Interviewer: The target is the DUF7226 domain-containing protein from Prevotellaceae, and the binder is a 94-residue minibinder.

Target sequence: MNKILIQANNLDTVIDVFKYIYMHPCCKRQEVADYCGFSLRQVAYYTNACKYLDLLHDDWTPTELAIDIFENNMAEVKERIYKRIIEDDMIGQVYRYMTDNPDDSPYEMAKSLTMRYFPGLSDAVYCRRSSNIVKWCKKIIQYNNLK

Starting binder: SAVEKYEKAQAKFAKKVNKALKKDPNRLKKEYKKLYKLAKKAKKKGKKTSPKLREKTMKQAAFVAIQTPDPALQKAGFRYIIAFQRYHNAREAQ

A model of the two together, with the target as the first chain:
């Protein structure tokens, strides 16, 4: 699969975009933009995140994983997406590093990992995209601590 | 196959819709009837179903599935939509 390094920074919004597209077949990019209150560029960022997580195909139809997530319990969609994120080969390593080393700054490790998995981007891109991954992992850790 | 999954999903969804109509014949009756007509027309046209008819059918199916309090009907509705999409998006030549 030709994955794009995750661009979306807000994990709650990734989940919201996925749910909206799942429930509104044939919706257009502008409908998602209007629903979320952001630009068409942001729609591309968030749908690319859904594709990275194997939730949507390129034509926005749901994958087998997406169907399994929704069919088992719609109330648990967020928790099941979190599980997919933790199981991701790259993002999961950042998650485990942060869990195992809560007092260490994760940013250099996350940046190095994005460079390894997605060579050929600029330093500024690696800084921005790796910080998004750390932000996602922080949200999942915080969620798990409050359960 | 895509066609078999589509036909199976349609049959299951129709069964759940009919069961829901029997339990509460006034709830969503108009929307169920509209869905039935669209789905019947799309099935009759098969691969020749126009993009407009495909969109109308899937949107109506989603509307019905979202509005129901019955989880089994909702599940059958989204399974129908997905099978419908895959059938119409499948390549005809390999």
């Amino acid at each position: 699969m030709n994955k794009i390094l995750i661009q979306a920074n807000n994990l709650d919004t990734v989940i919201d975009v996925f749910k909206y597209i799942y429930m509104h077949p044939c919706c257009k990019r502008q409908e998602v933009a209007d629903y979320c209150g952001f630009s068409l560029r942001q729609v591309a960022y968030y749908t690319n995140a859904c594709k990275y997580l194997d939730l949507l195909h390129d034509d926005w139809t749901p994958t087998e994983l997406a169907i399994d997530i929704f069919e088992n319990n719609m109330a648990e969609v967020k928790e099941r997406i979190y599980k997919r994120i933790i199981e991701d080969d790259m993002i999961g390593q950042v998650y485990r590093y942060m869990t195992d080393n809560p007092d260490d700054s994760p940013y250099e490790m996350a940046k190095s990992l994005t460079m390894r998995y997605f060579p050929g981007l600029s330093d500024a891109v690696y800084c921005r995209r790796s910080s998004n991954i750390v932000k996602w992992c922080k949200k999942i850790i915080q969620y798990n601590n409050l359960k | 196959s895509a066609v078999e999954k589509y036909e199976k999903a349609q049959a299951k969804f129709a069964k759940k819709v009919n069961k829901a109509l029997k339990k509460d014949p006034n709830r969503l009756k108009k929307e169920y009837k509209k869905l039935y007509k669209l789905a019947k027309k799309a099935k009759k046209k098969g691969k020749k179903t126009s993009p407009k008819l495909r969109e109308k059918t899937m949107k109506q199916a989603a509307f019905v599935a979202i509005q129901t309090p019955d989880p089994a009907l909702q599940k059958a509705g989204f399974r129908y939509i997905i099978a419908f999409q895959r059938y119409h998006n499948a390549r005809e030549a390999q």

Every structure and every effect discussed here is a model's prediction, and none has been checked by experiment. The first mutant carries two edits on the binder, K59→L in helix 3 and R79→K in helix 4. How does it fare?

Designer: Predicted binding is sharply reduced, so the starting design stays the baseline. In that design, K59 sits only at the fringe of the target's P25 and C26, while R79 forms a salt bridge with the target's E71. With both edits in place, the model no longer settles on a trustworthy placement. Lysine keeps the positive charge at 79, so loss of charge there can't be the reason, and the pair doesn't show which edit does the damage.

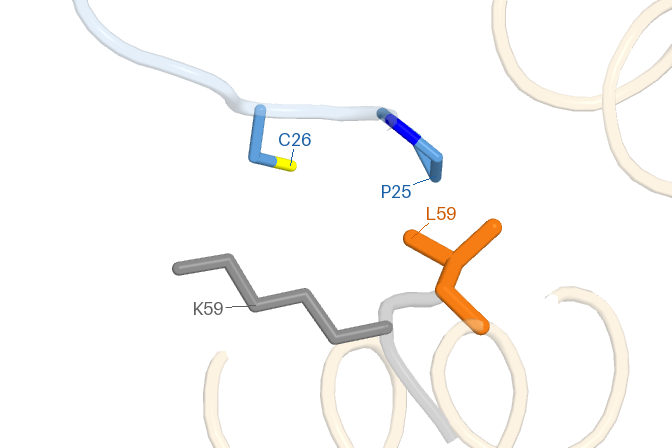
K59→L, with the mutant laid onto the earlier design's pose: old side chain gray, new one orange, target residues P25 and C26 blue. Only one of the repeated predictions is pictured each time, with dashes for its possible hydrogen bonds; only those that persist from model to model count as bonds in the text.

Interviewer: Next is a single edit in helix 3, E55→K. What does the calculation make of it?

Designer: It is strongly disfavored, and the baseline is unchanged. E55 rests against the target's C26 at the start. The edit swaps a negative side chain for a positive one, and the modelled placement becomes unreliable. The reversed charge may matter, but one modest contact doesn't explain so large a drop.

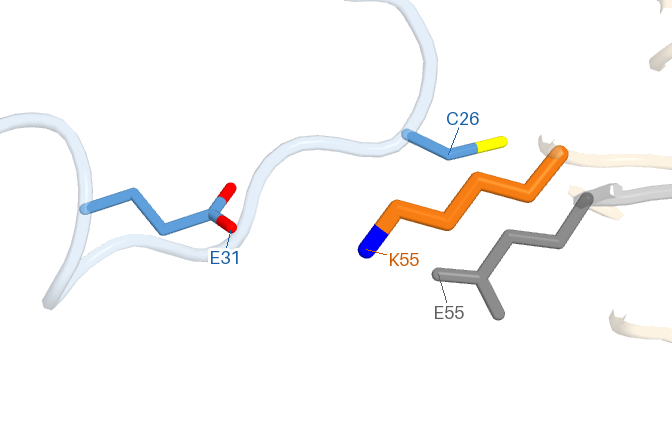
E55→K, shown with target residues C26 and E31.

Interviewer: Staying in helix 3, what about M58→W?

Designer: Predicted binding falls a long way, and the edit is dropped. M58 lies against the target's P25 and C26. Tryptophan is also greasy, but it is much bulkier and more rigid, and with it the model can't place the binder with any certainty. A plausible inference is that there is too little room here for so large a ring system.

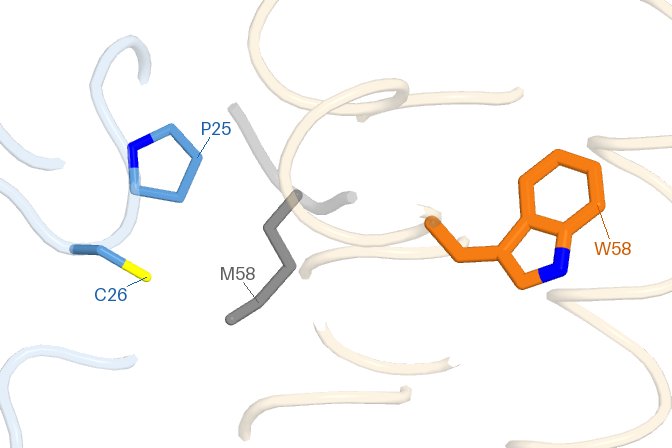
M58→W, with the mutant laid onto the earlier design's pose, beside target residues P25 and C26.

Interviewer: The next mutant pairs N18→L in helix 1 with I66→R in helix 3. Does it help?

Designer: Yes, predicted binding is improved, and both edits go into the new baseline. Position 18 has no steady contact with the target before or after. At 66, isoleucine touches the target's M23; arginine keeps that contact, adds H24, and its side chain hydrogen-bonds to the backbone of M23. That polar bond is something isoleucine can't offer, which may be part of the gain. Still, the edits arrive together, so neither can claim it alone.

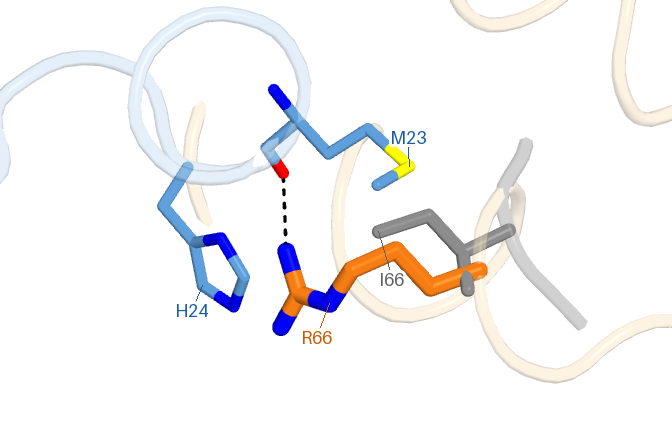
I66→R, shown with target residues M23 and H24.

Interviewer: Now L28→K, in the loop before helix 2. What happens?

Designer: Predicted binding is reduced, so L28 stays. Neither side chain steadily meets the target, yet contacts shift elsewhere: M58 gains P25, and F84 and Q85 gain C26, while E55 loses C26 and A62 loses P25. That mix doesn't account for the loss. Putting a charge in place of a greasy side chain may unsettle the binder itself, but that is only an inference.

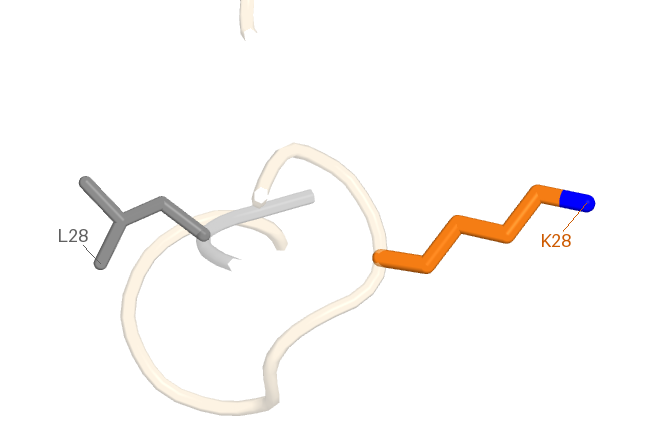
L28→K, with the old binder laid onto the new pose; no target residue is close enough to be drawn.

Interviewer: In helix 4, the next edit is I81→G. It removes a whole side chain. Is that costly?

Designer: Quite the opposite: the calculation favors it by a large margin, and G81 joins the baseline. I81 packs against the target's P25, and glycine scarcely reaches it. Around it, M58 now meets P25, F78 reaches F70 and I82 reaches Y22, while E55 lets go of C26. One reading is that removing bulk beside P25 lets neighboring side chains settle closer. It remains a surprise, since glycine usually loosens a helix.

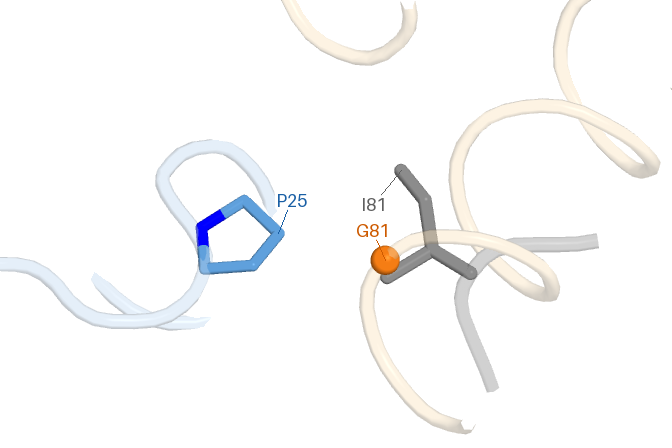
I81→G, shown with target residue P25.

Interviewer: Then a mutant with R66→W in helix 3 and R79→K in helix 4. How does that compare?

Designer: It does far worse in the predictions, and both arginines remain. R66 hydrogen-bonds to the backbone of the target's M23 and packs on M23 and H24; R79 pairs with E71. With both replaced, no dependable placement emerges. Tryptophan has no positive charge and is a very different shape from arginine, which may hurt at 66, but R79→K is present too, so the blame can't be assigned.

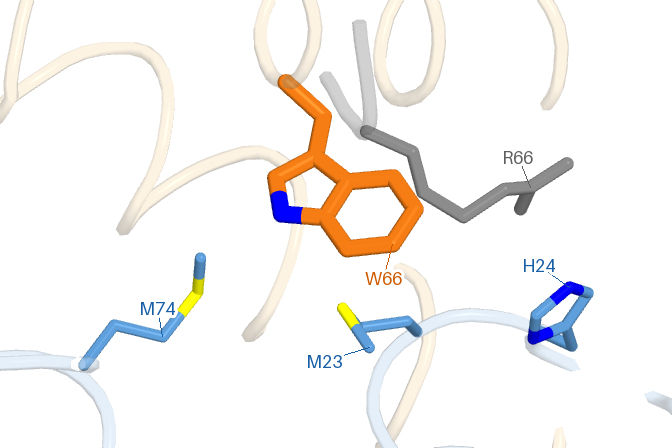
R66→W, with the mutant laid onto the earlier design's pose, beside target residues M23, H24 and M74.

Interviewer: What about K30→P, in helix 2?

Designer: Predicted binding is improved, and P30 is carried forward. Neither lysine nor proline at 30 has a steady contact with the target, and no contact elsewhere changes to explain the gain. Proline is a stiff residue, so it may steady the binder's own backbone; the contacts can't confirm that.

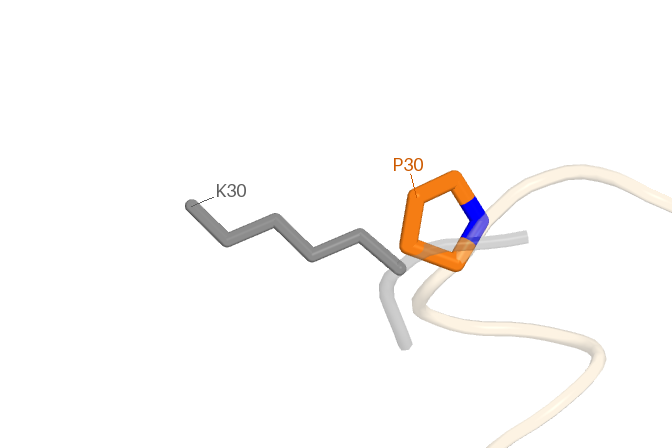
K30→P; no target residue is close enough to be drawn.

Interviewer: Back to helix 3 for A62→V, a slightly larger greasy residue. Any effect?

Designer: Predicted binding is essentially unchanged, so the baseline keeps A62. Both alanine and valine pack against the target's P25. With valine, Q85 also touches P25 and H88 touches C26, but these extra contacts bring no predicted benefit. The position seems to tolerate a small increase in size without rewarding it.

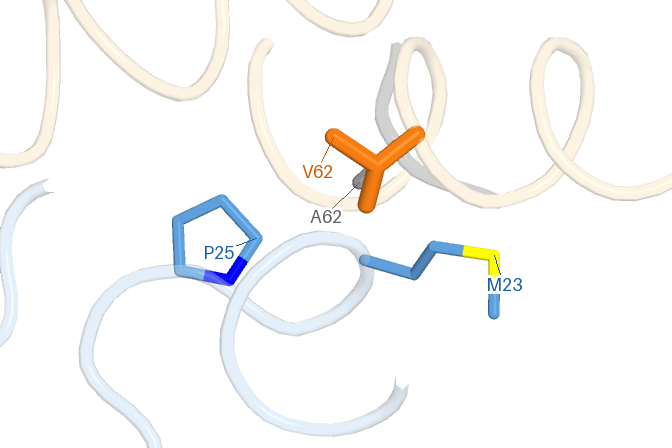
A62→V, shown with target residues M23 and P25.

Interviewer: The next mutant has two edits in helix 4, I82→L and N89→A. What is the result?

Designer: Predicted binding collapses, and neither edit is kept. I82 nestles among the target's Y22, P62 and I67, while N89 packs on D59 and hydrogen-bonds to it. Once both change, the modelled placement can't be relied on. Alanine's side chain can't form that hydrogen bond, which is a likely cost. Leucine is as greasy as isoleucine but shaped differently, and its share of the loss is unknown.

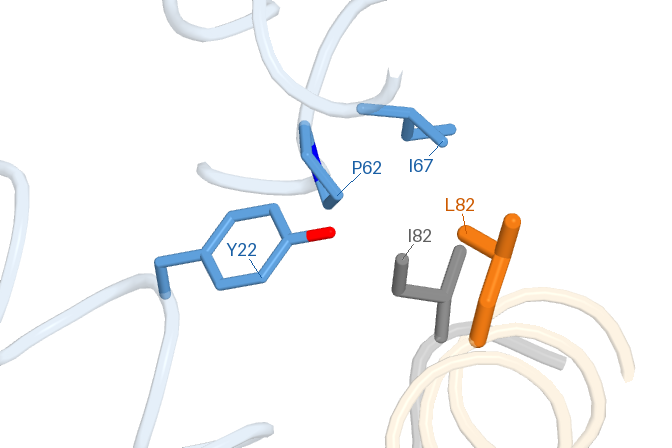
I82→L, shown with target residues Y22, P62 and I67.

Interviewer: Now M58→F in helix 3 together with Q85→E in helix 4?

Designer: This pair is heavily disfavored by the calculation, so M58 and Q85 stay. M58 packs on the target's P25 and C26. Q85 touches C26 and T61, and its side chain hydrogen-bonds to the backbone of C26 and W60. The mutant has no credible modelled placement. Glutamate brings a negative charge where glutamine is neutral, which could upset those bonds, but phenylalanine at 58 may be equally at fault.

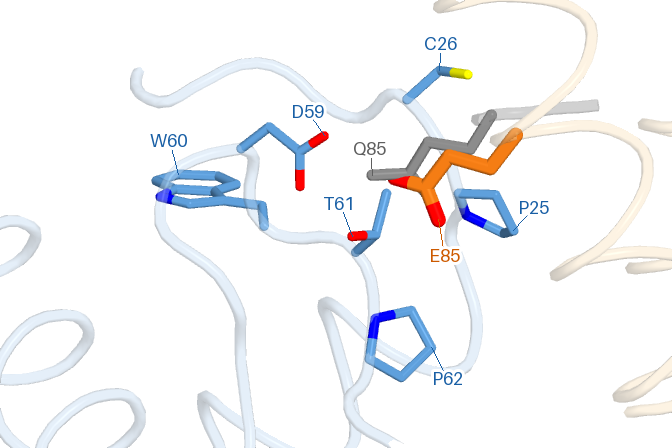
Q85→E, shown with target residues P25, C26, D59, W60, T61 and P62.

Interviewer: Another pair in helix 4: I82→L and F84→W. Does this one hold up?

Designer: No, predicted binding is again greatly reduced, and the baseline stands. I82 has the same three neighbors as before, and F84 packs on the target's C26. The model loses its grip on where the binder sits. Tryptophan is larger than phenylalanine and may crowd C26, but I82→L is along for the ride, so the cause stays open.

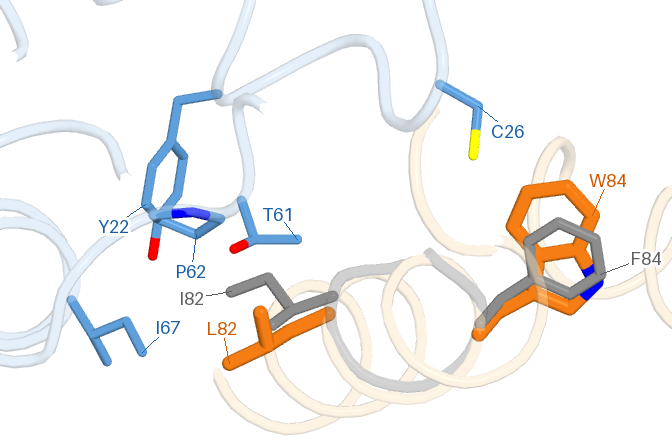
I82→L and F84→W, shown with target residues Y22, C26, T61, P62 and I67.

Interviewer: Consider F78→Y, also in helix 4. It adds only a hydroxyl group. Does that matter?

Designer: Hardly: predicted binding is about the same, and F78 is retained. Phenylalanine and tyrosine both pack on the target's Y22, M23 and F70. The aromatic ring is what the two share, so it probably does the work, with the hydroxyl neither helping nor hurting noticeably.

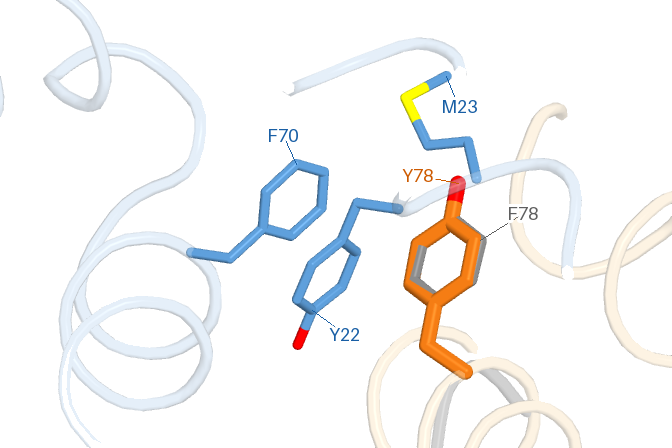
F78→Y, shown with target residues Y22, M23 and F70.

Interviewer: And A62→S, a small polar residue in helix 3?

Designer: The calculation sees no real difference, and A62 stays in the baseline. Serine still packs on the target's P25, and Q85 and H88 pick up the same extra contacts as with valine, on P25 and C26. Small side chains appear interchangeable here, whether greasy or mildly polar.

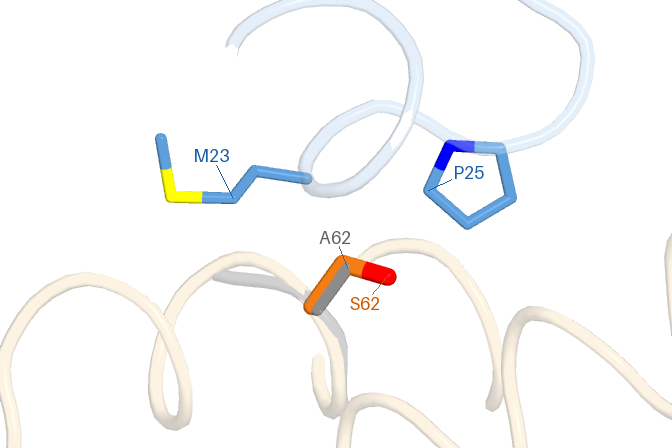
A62→S, shown with target residues M23 and P25.

Interviewer: Next, Y36→K in helix 2, well away from the target. What does it do?

Designer: Predicted binding drops severely, so Y36 is kept. Neither residue steadily touches the target, but the modelled interface rearranges. M58 and A62 both lose P25, and R66 loses H24; in exchange, F63 gains H24, Q67 gains M23 and F78 gains M74. Replacing an aromatic ring with a charged chain may disturb the binder's own packing, though the contacts show only the consequences.

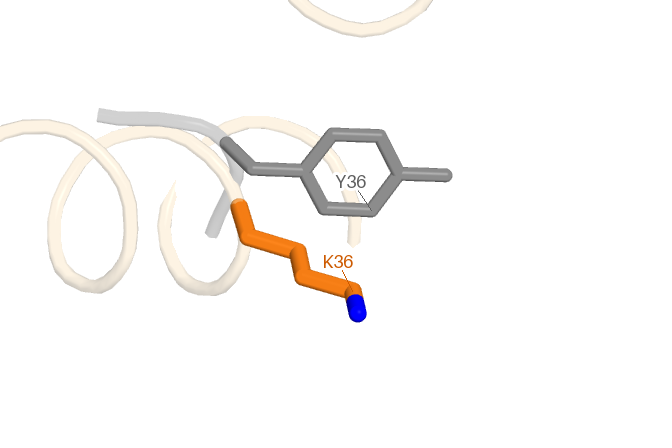
Y36→K, with the old binder laid onto the new pose; no target residue is close enough to be drawn.

Interviewer: Now R79→E in helix 4, a full reversal of charge. How does it do?

Designer: Predicted binding is reduced, and R79 remains. The arginine packs on the target's E71 and forms a salt bridge with it; glutamate has no steady contact with the target at all. Two negative charges repel, which fits the loss. H88 gains a contact with C26, but that doesn't make up for it.

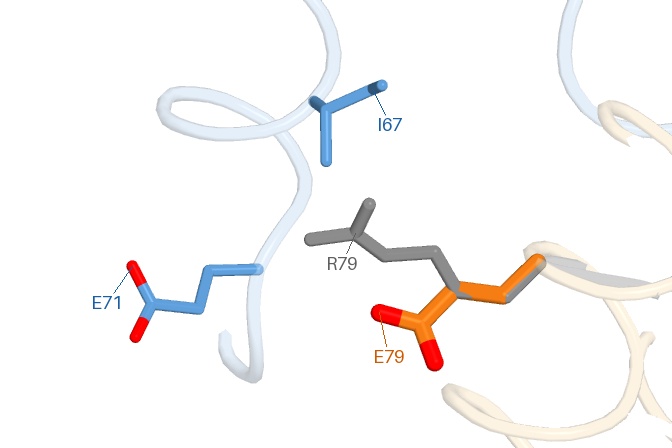
R79→E, shown with target residues I67 and E71.

Interviewer: What if A62→Y in helix 3 is combined with I82→L in helix 4?

Designer: That mutant is predicted to be far worse, and neither edit is adopted. A62 packs on the target's P25, and I82 on Y22, P62 and I67; with both altered, the model offers no placement worth trusting. Tyrosine is much larger than the valine and serine that position 62 accepts, so crowding is a fair suspicion, but I82→L clouds the verdict.

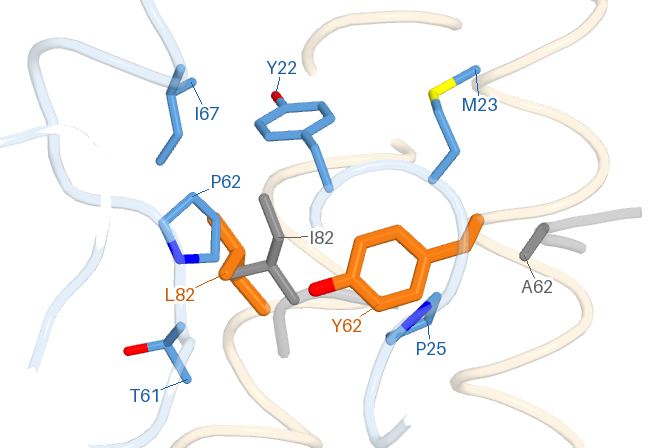
I82→L and A62→Y, shown with target residues Y22, M23, P25, T61, P62 and I67.

Interviewer: And R79→F, trading the charge for a greasy ring?

Designer: It is disfavored too, with predicted binding reduced and the baseline unchanged. Phenylalanine packs on the target's I67 but gives up both the packing and the salt bridge with E71. An uncharged ring can't pair with an acid, and the new greasy contact doesn't seem to compensate.

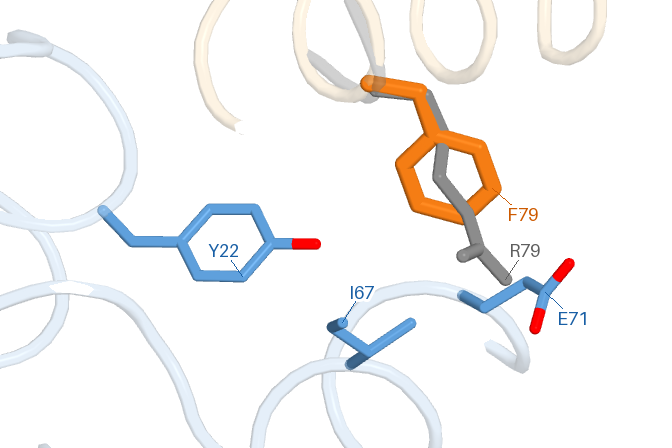
R79→F, shown with target residues Y22, I67 and E71.

Interviewer: Which design comes out on top, then?

Designer: The baseline carrying N18→L, K30→P, I66→R and I81→G. Its predicted binding is far better than the starting design's, and its modelled interface is confident.

Final binder: SAVEKYEKAQAKFAKKVLKALKKDPNRLKPEYKKLYKLAKKAKKKGKKTSPKLREKTMKQAAFVARQTPDPALQKAGFRYGIAFQRYHNAREAQ

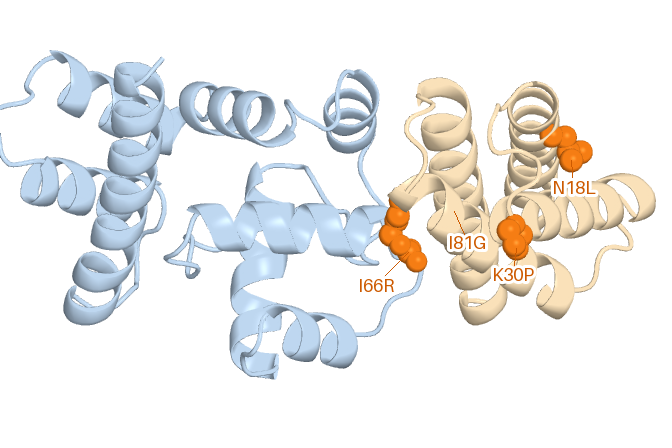
The whole final complex, target pale blue and binder pale orange, with the side chains that differ from the start as orange spheres.

Interviewer: What does this target want from a binder?

Designer: The predictions favor two helices, 3 and 4, sharing the work. Around the target's P25 and C26, they favor modest side chains. A62 can become valine or serine at no predicted cost, and G81 beats isoleucine. M58 is best left alone: tryptophan fails there by itself, and phenylalanine fails in company with Q85→E.

Near M23 and H24, arginine at 66 looks useful, packing and hydrogen-bonding at once, though its gain came together with N18→L. At 78, an aromatic ring suits Y22, M23 and F70, with or without a hydroxyl.

Facing E71, position 79 calls for arginine. Glutamate and phenylalanine each reduce predicted binding on their own; lysine appears only in failed pairs, so it is suspect rather than excluded.

I82 fits among Y22, P62 and I67. Leucine there fails three times, always beside another edit, so caution is wiser than a firm rule. The polar contacts of Q85 with the backbone of C26 and W60, and of N89 with D59, also look worth keeping, though they too were tested only in pairs.

Finally, residues that never touch the target still count. Putting lysine at 28 or 36 lowers predicted binding, while proline at 30 raises it. What to avoid, on these predictions, is large side chains crowding P25 and C26, a lost or reversed charge opposite E71, and careless edits to the binder's own framework.